Mutating a minibinder against antirestriction protein KlcA

The target was antirestriction protein KlcA from Pseudomonadota, with this sequence: MNINTVITRQLVDDEQRIEQTARLFGIHFPLRLEPAVYALAGKLSPDYNGGYWEFYTLSNGGFYMAPYADQDFQVICHNGYAGDLSADALGITVCLYAYSHLSFSDIAGFAETCAQQYHWLREYMLDHPEAQSILAAID

The starting design was a 68-residue minibinder: DKEFFKQADKFAEEDPEGYAFLLEYVSAVAEANQLDISKDELKEQAKELLALLKLGNSDEVIKLYKPQ

In silico complex, binder last:
């Protein structure tokens, strides 16, 4: 158990996006994960209107993506959560929803990858400044 | 099937940037998995993927690349 380990974040450079996502998710990144993330962002936030997303790798093995935007986003979830999240917290929330959904897919290797990615991202977000809001949104 | 391949060639001609992106992606997947796949086969896979995405058949694309 590694209770004192800080999980760090690394921005994925634009020229490394295909290599890094292909390594982590294979072809399922552009065909399953990325579309699911964008669809969920639109479903959960009336303020989401597309745009550029930053990709991040985490030192524990995790990955997430978040809108590159200088704004907060209203978020309304099926579980009754309603609030505002930063672009970064929105990205974390949407990716946790996407990983959870995709972990139940019938694509066993990809489903297992998504389950592991959910765990790694959840571990990271517990120290996030908006952790309480993110936890409430995904509950 | 003959109509699908005609459409795949047409989509790649009409959207060369989308084709180039998918070709780079399938190449990166092959490299990451150390697969011995010819460039001609990678080009055909990229055209097929582009066509499936254009026609809204992403579930069929997933089946093609499902691990065995």
């Amino acid at each position: 158990m590694n209770i004192n380990t800080v999980i760090t974040r690394q921005l994925v450079d634009d020229e490394q996006r295909i290599e890094q996502t292909a390594r982590l998710f294979g072809i399922h990144f552009p065909l399953r994960l990325e579309p699911a993330v964008y669809a969920l962002a639109g479903k959960l936030s009336p303020d989401y209107n597309g745009g550029y997303w930053e990709f991040y790798t985490l030192s524990n093995g995790g990955f997430y993506m978040a809108p590159y935007a200088d704004q907060d986003f209203q978020v309304i979830c099926h579980n009754g959560y309603a609030g505002d999240l930063s672009a970064d917290a929105l990205g974390i929330t949407v990716c946790l929803y996407a990983y959870s959904h995709l972990s139940f897919s019938d694509i066993a290797g990809f489903a297992e990858t998504c389950a592991q990615q959910y765990h790694w991202l959840r571990e990271y977000m517990l120290d996030h400044p908006e952790a309480q809001s993110i936890l409430a949104a995904i509950d | 099937d003959k109509e699908f391949f005609k459409q795949a060639d047409k989509f790649a001609e009409e959207d060369p940037e989308g084709y180039a992106f998918l070709l780079e992606y399938v190449s990166a997947v092959a490299e990451a998995n150390q697969l011995d796949i010819s460039k001609d086969e990678l080009k055909e896979q990229a055209k097929e993927l582009l066509a499936l995405l254009k026609l809204g058949n992403s579930d069929e694309v997933i089946k093609l690349y499902k691990p065995q």

Every structure and every effect on binding described here was predicted by computation, and none was measured.

The first variant, E24W, ranked worse than the starting design. It replaced a negatively charged glutamate in the binder's second helix with a bulky tryptophan. Neither version could be placed on the target with confidence, so there were no reliable contacts to explain the loss. The starting sequence remained the working design.

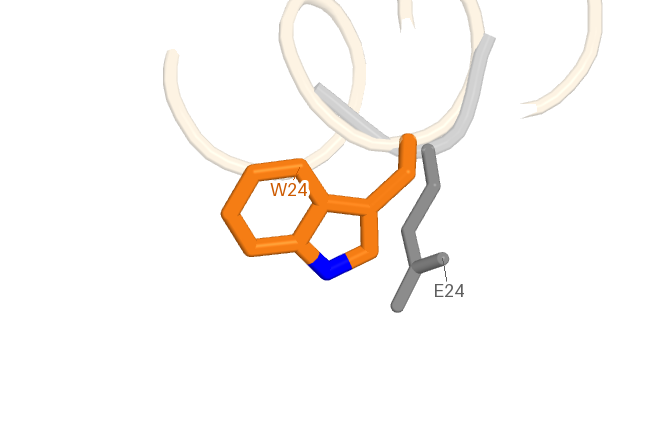
E24W, with the old binder laid onto the new pose, the old side chain gray and the new one orange; target residues are blue in the close-ups, though none is near enough to appear here. Only one of the repeated predictions is pictured each time, with dashes for its possible hydrogen bonds; the text goes by what most predictions agree on, which may be fewer bonds.

With D59Q, predicted binding was essentially unchanged. The mutation exchanged an aspartate in the binder's fourth helix for a longer, neutral amide. The position of the binder on the target was as uncertain afterward as before, and the mutation was not kept.

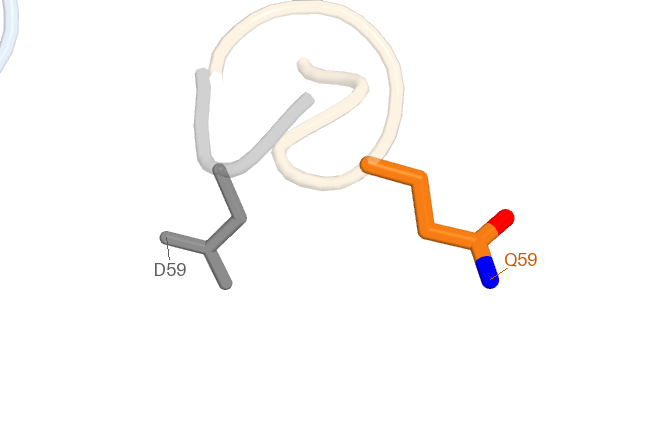
D59Q, with the old binder superposed on the new pose and no target residue within drawing distance.

I62R weakened predicted binding. Here a branched hydrocarbon side chain in the binder's fourth helix gave way to a long, positively charged one. Such a change can disturb a small protein's own packing, but without a dependable model of either complex the cause stayed open. Ile62 was retained.

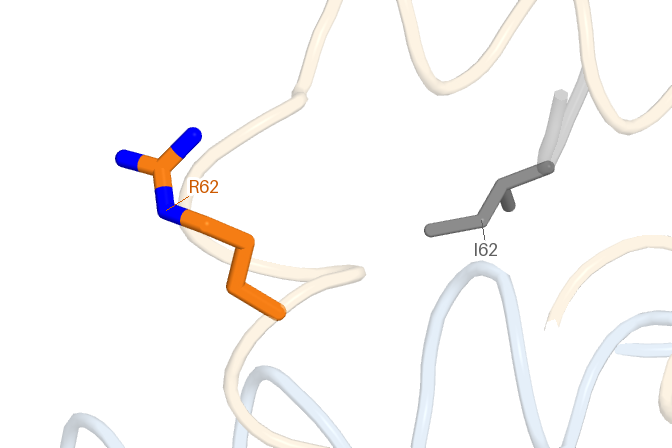
I62R, with the old binder overlaid on the new pose and no target residue close enough to show.

K66R ranked about level with the working design. This conservative exchange, in the loop near the binder's C terminus, preserved the positive charge. The binder still had no well-defined place on the target, and the starting sequence stayed in use.

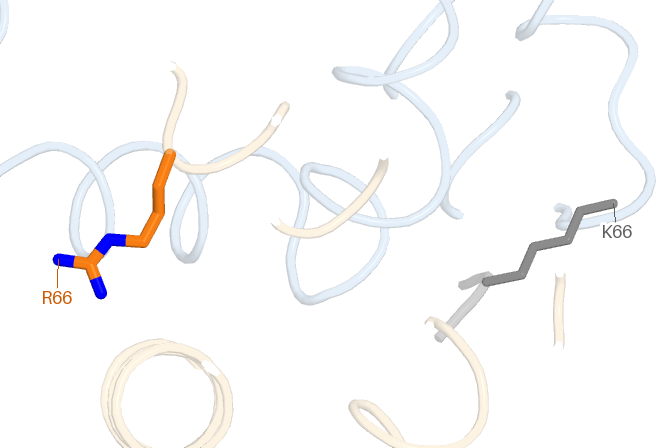
K66R, with the old binder aligned to the new pose and no target residue in range.

E31K ranked better and became the working design. After this charge reversal in the second helix, the binder could be placed on the target, yet its new Lys31 made no consistent contact there. A change in overall charge or in the helix's own interactions may have helped, but no direct contact accounted for the gain.

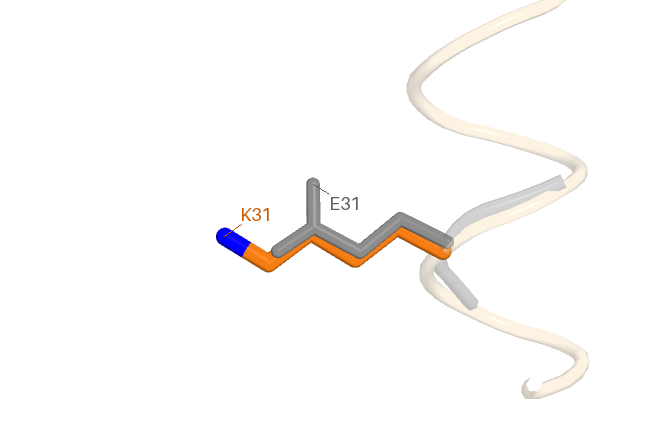
E31K in close-up, with no target residue near enough to be drawn.

The pair L64D+K66A left predicted binding about where it was. Leu64, in the binder's fourth helix, had only grazed target His101, and the aspartate rested against that histidine more fully. Binder Lys66 had lacked a regular partner, while the alanine brushed target Lys43. These small additions brought no net benefit, and neither mutation was carried forward.

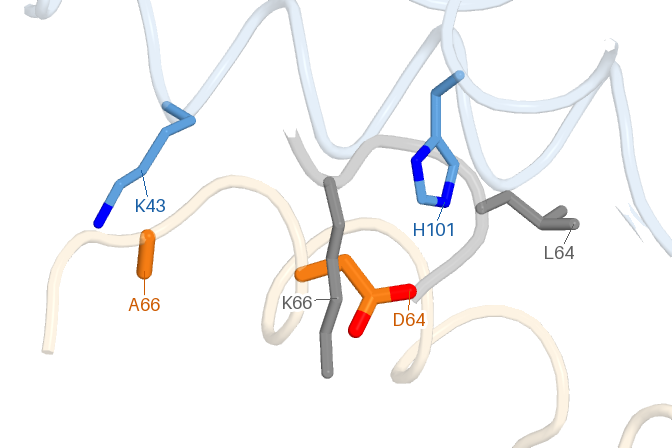
L64D+K66A with target Lys43 and His101, the old binder laid onto the new pose.

Predicted binding was weaker with Y25H. Tyr25, in the binder's second helix, had lain against target Ile18, Thr21, Ala22, Ile27, Phe29 and Pro30, hydrogen bonding to Thr21 and to the backbone of Ala22. With histidine there, the complex was no longer modelled with confidence. Tyrosine offers a broad ring to a largely nonpolar patch and a hydroxyl to the polar groups within it, and the shorter, more polar histidine probably could not do both jobs. The tyrosine stayed.

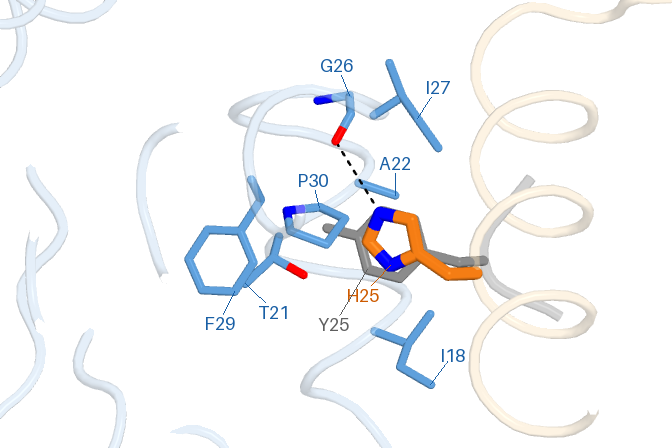
Y25H among target Ile18, Thr21, Ala22, Gly26, Ile27, Phe29 and Pro30.

L64Q ranked far better than the working design. Where the binder's leucine had made only glancing contact with target His101, the glutamine lay against target Tyr38, Tyr52 and Trp53 and hydrogen bonded to the backbone of Gly51 and Trp53. The binder as a whole shifted. Its Glu60 gained contact with target Tyr38 and a hydrogen bond to Tyr48, its Val61 met target Pro30, and its Tyr65 left target Lys43.

A glutamine amide can both donate and accept hydrogen bonds, and it sits on a side chain long enough to reach past aromatic rings to the main chain. That probably explained why it suited this site. Leucine has no polar group, and aspartate, tried earlier alongside K66A, is shorter, charged and normally unable to donate a hydrogen bond. L64Q joined E31K in the working design.

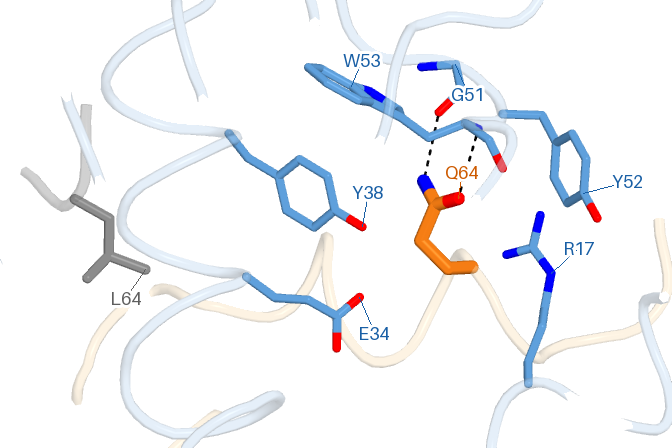
L64Q with target Arg17, Glu34, Tyr38, Gly51, Tyr52 and Trp53, the old binder superposed on the new pose.

F21S+L49K made predicted binding much weaker. Phe21, in the binder's second helix, had lightly touched target Ile18, while Leu49, in its third helix, had sat against target Ile27 and Leu31. The variant had no reliable placement. A lysine charge facing those nonpolar side chains was a plausible cost, as was the loss of a phenylalanine that may have supported the binder's fold. The two effects could not be separated, and both mutations were dropped.

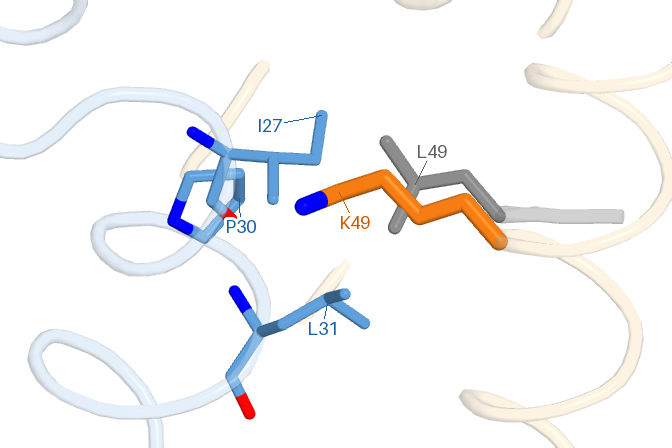
L49K with target Ile27, Pro30 and Leu31, the variant laid onto the earlier design's pose.

Y25N+A32P ranked far worse and was discarded. In the working design, binder Tyr25 contacted target Ile18, Thr21, Ala22, Ile27 and Pro30, with hydrogen bonds to the Thr21 side chain and the backbone of Thr21, Ala22 and Gly26. Binder Ala32 just reached target Ala22 and Arg23. After the mutations, the binder's position became uncertain. Asparagine, like histidine, lacks tyrosine's reach and nonpolar surface, and a proline could have distorted the second helix, so either change or both may have been responsible.

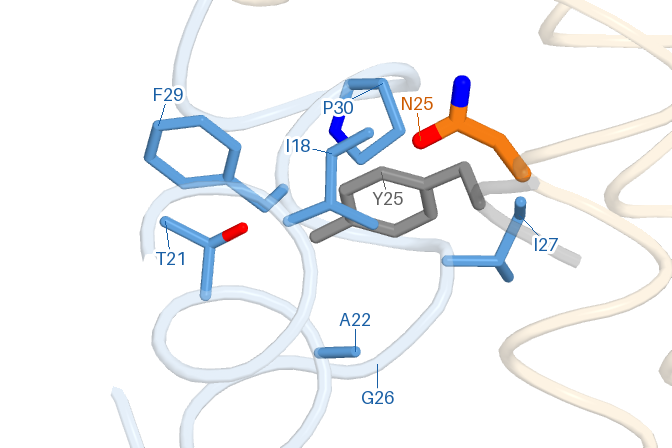
Y25N surrounded by target Ile18, Thr21, Ala22, Gly26, Ile27, Phe29 and Pro30.

With E60N, predicted binding was far weaker. Glu60, in the binder's fourth helix, had rested on target Tyr38 and Tyr48 and hydrogen bonded to Tyr48. The asparagine kept only a faint contact with Tyr38, and elsewhere binder Tyr25 lost its bond to the backbone of target Thr21. A carboxylate is a good acceptor for a tyrosine hydroxyl, and the mutation removed both charge and length, either of which could have mattered. Glu60 was retained.

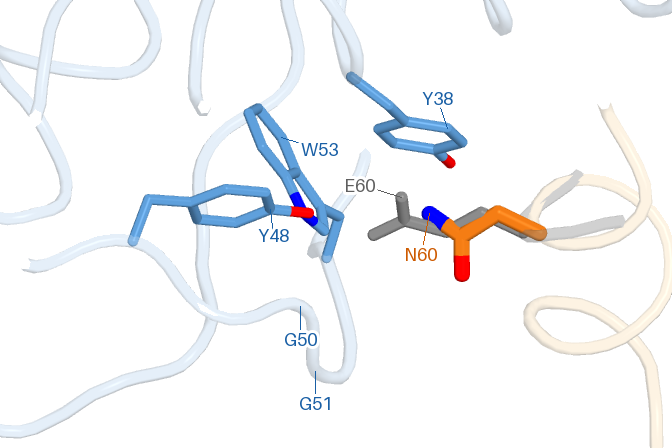
E60N beside target Tyr38, Tyr48, Gly50, Gly51 and Trp53.

L52Y made no appreciable difference to the ranking. Leu52, in the binder's third helix, had leaned on target Leu31, whereas the tyrosine only skimmed it. Close packing at this position therefore seemed dispensable, but the larger ring offered no advantage, and the working design kept its leucine.

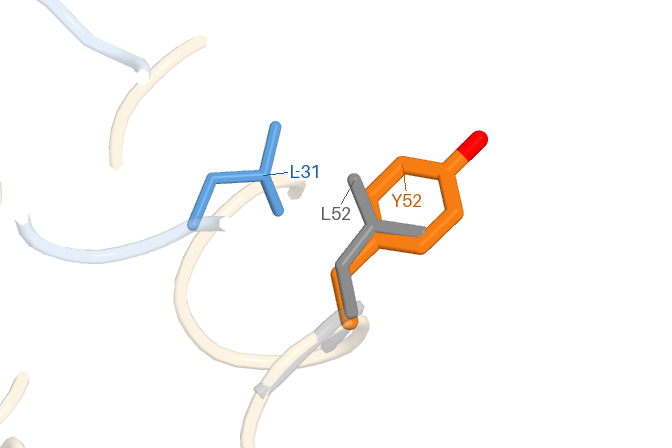
L52Y next to target Leu31.

L49M+G56R strengthened predicted binding. Both positions lay in the binder's third helix. Met49 preserved the leucine's contacts with target Ile27 and Leu31, as a flexible nonpolar side chain might be expected to. Binder Gly56 had made no lasting contact, but the arginine reached the backbone of target Leu31 and formed a hydrogen bond, although this put its positive charge near that of target Arg32. Binder Tyr25 meanwhile lost its contact with target Ile27. The new bond may have outweighed the repulsion, replacing glycine may have steadied the helix, or methionine may have fitted better. Neither mutation was tested alone, and they entered the working design together.

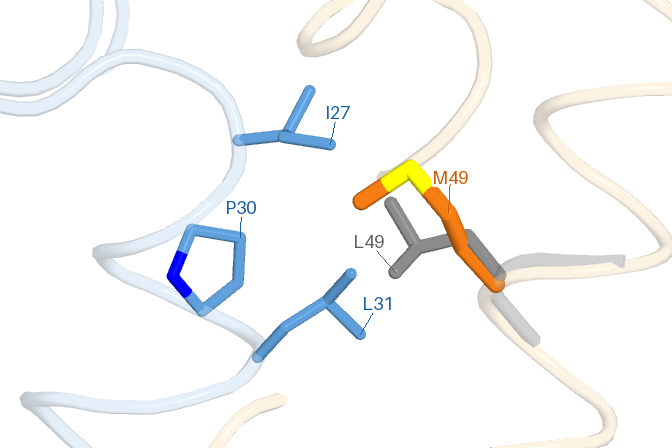
L49M with target Ile27, Pro30 and Leu31.

V29W+V61N ranked much worse. Val29, in the binder's second helix, had fitted against target Ala22, Gly26 and Ile27, and the tryptophan kept Gly26 and Ile27 but lost Ala22. Val61, in the binder's fourth helix, had nestled among target Pro30, Glu34, Pro35 and Tyr38, and the asparagine held none of these contacts. The binder moved, its Ser58 leaving target Pro35 and its Glu60 losing both the packing with target Tyr38 and the bond to Tyr48. The losses around the fourth helix suggested that a polar amide was a poor substitute for Val61, though the bulk of the tryptophan could also have displaced the binder. Both valines stayed.

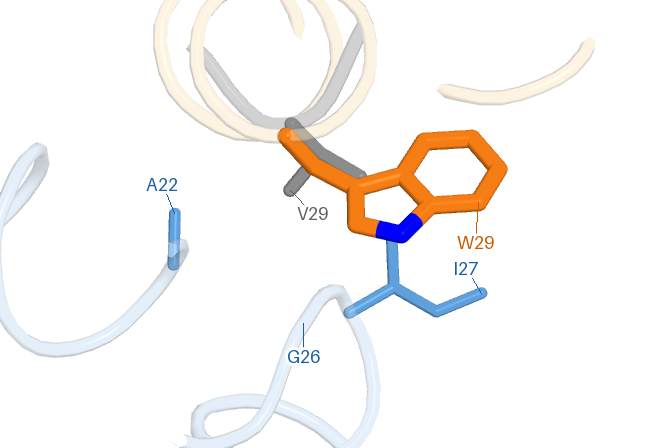
V29W against target Ala22, Gly26 and Ile27.

Predicted binding held about steady with E17D. The mutation shortened an acidic side chain in the binder's second helix while preserving its charge. Neither residue engaged the target consistently, in keeping with the neutral result, and the mutation was not adopted.

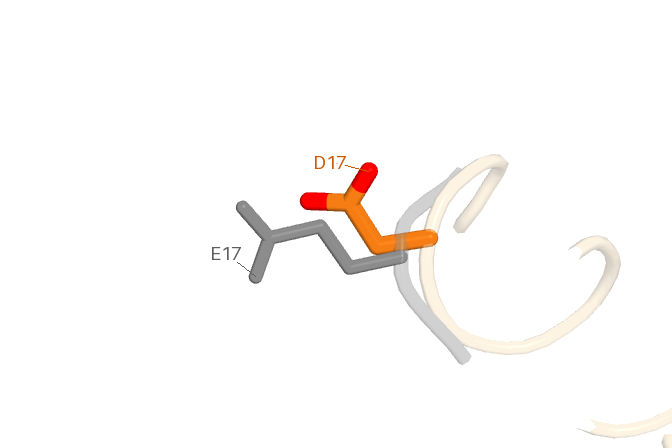
E17D, with no target residue close enough to include.

L35K ranked better and was added to the working design. Position 35 lay in the loop between the binder's second and third helices, and neither leucine nor lysine had a persistent target contact there. The contacts thus left the gain unexplained. Lysine may have suited the loop better than a hydrophobic residue, or its charge may have acted at a distance.

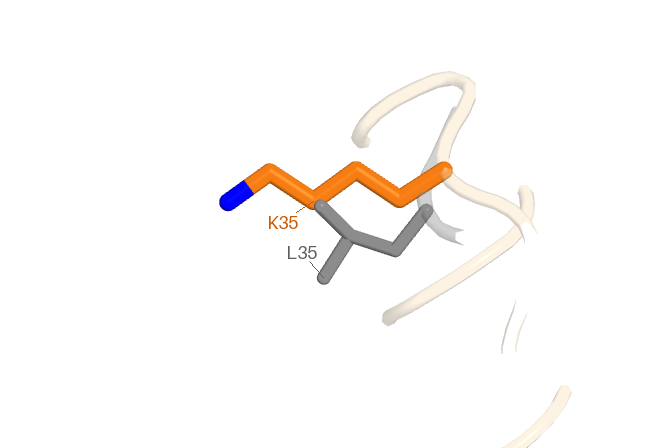
L35K, with no target residue within drawing range.

Q45W weakened predicted binding greatly and was rejected. Gln45, in the binder's third helix, had had no regular contact with the target, whereas the tryptophan settled against target Ile27. Other contacts appeared too, between binder Tyr25 and target Ile27, binder Ala32 and target Arg23, and binder Met49 and target Pro30. However, Tyr25 lost its hydrogen bonds to the backbone of target Thr21 and Gly26, and binder Leu53 came away from target Leu31. The large ring appeared to add packing at the expense of more valuable interactions.

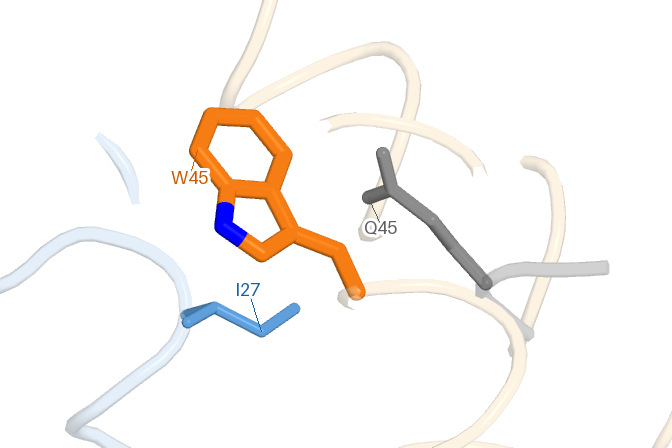
Q45W beside target Ile27.

Q34G+Q45W ranked worse than the working design. Binder position 34, in a loop, made no stable target contact as either glutamine or glycine. Binder Trp45 and Tyr25 again met target Ile27, and Tyr25 again lost its bond to the backbone of target Gly26, while binder Tyr65 gained contact with target Arg17. This time the bond to the Thr21 backbone survived, as did the contact of binder Leu53. The penalty was smaller than with Q45W alone, perhaps because a more flexible loop helped accommodate the ring, but neither mutation was kept.

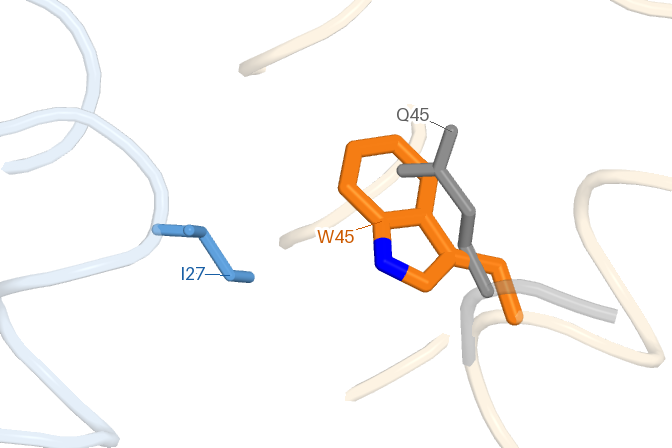
Q45W in the Q34G+Q45W variant, with target Ile27.

L55A gave weaker predicted binding, so the leucine remained. Neither side chain at this position in the binder's third helix was in regular contact with the target, and the interface offered no explanation. Leu55 may have supported the binder's own packing in a way that the small alanine could not.

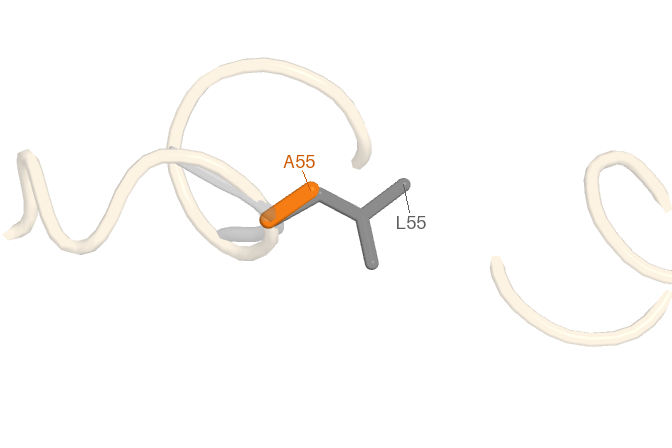
L55A, with no target residue near enough to show.

The best design overall carried E31K+L35K+L49M+G56R+L64Q. It ranked far better than the starting design, and its interface was predicted with confidence. Its sequence was: DKEFFKQADKFAEEDPEGYAFLLEYVSAVAKANQKDISKDELKEQAKEMLALLKLRNSDEVIKQYKPQ

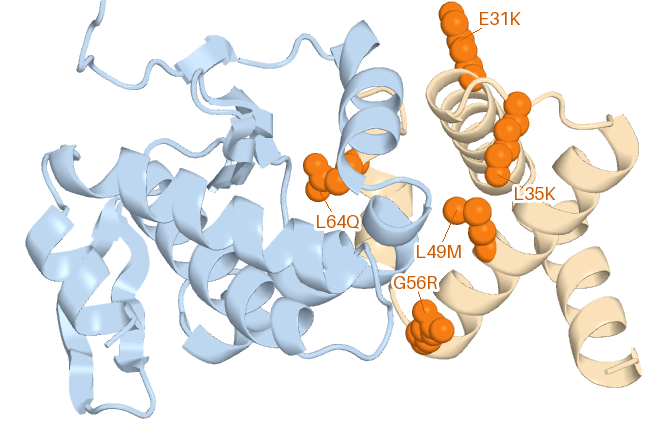
The whole final complex, with the target pale blue, the binder pale orange and the side chains that differ from the start shown as orange spheres.

Taken together, the predictions favored a binder that covered nonpolar and aromatic surface on KlcA while hydrogen bonding to the nearby backbone. The clearest evidence came from binder positions 25, 60 and 64. At 25 they favored tyrosine, lying against target Ile18, Thr21, Ala22 and Pro30 and bonding to Thr21 and the surrounding main chain. At 60 they favored glutamate, which reached target Tyr38 and Tyr48. At 64 they favored glutamine, set among target Tyr38, Tyr52 and Trp53 and bonded to the backbone of Gly51 and Trp53.

Around these, the best model used nonpolar side chains of modest size: binder Val29 on target Ala22, Gly26 and Ile27, binder Val61 on target Pro30, Glu34, Pro35 and Tyr38, and binder Met49, Leu52 and Leu53 around target Leu31, whose backbone bonded to binder Arg56. The preferences at 29, 49, 56 and 61 were less certain because they rested on paired mutations, and 53 was never varied. Binder Phe21, Glu24 and Tyr65 covered target Ile18, with Tyr65 also on target Phe55 and binder Ser58 on target Pro35. Lysines at binder positions 31 and 35 were favored despite making no steady contact.

The predictions argued against shortening binder Tyr25 or Glu60, trimming Leu55, or placing tryptophan at 45, where extra contact came with lost hydrogen bonds. More tentatively, they disfavored polar or charged replacements at 21, 49 and 61, a bulky ring at 29, and proline within the second helix.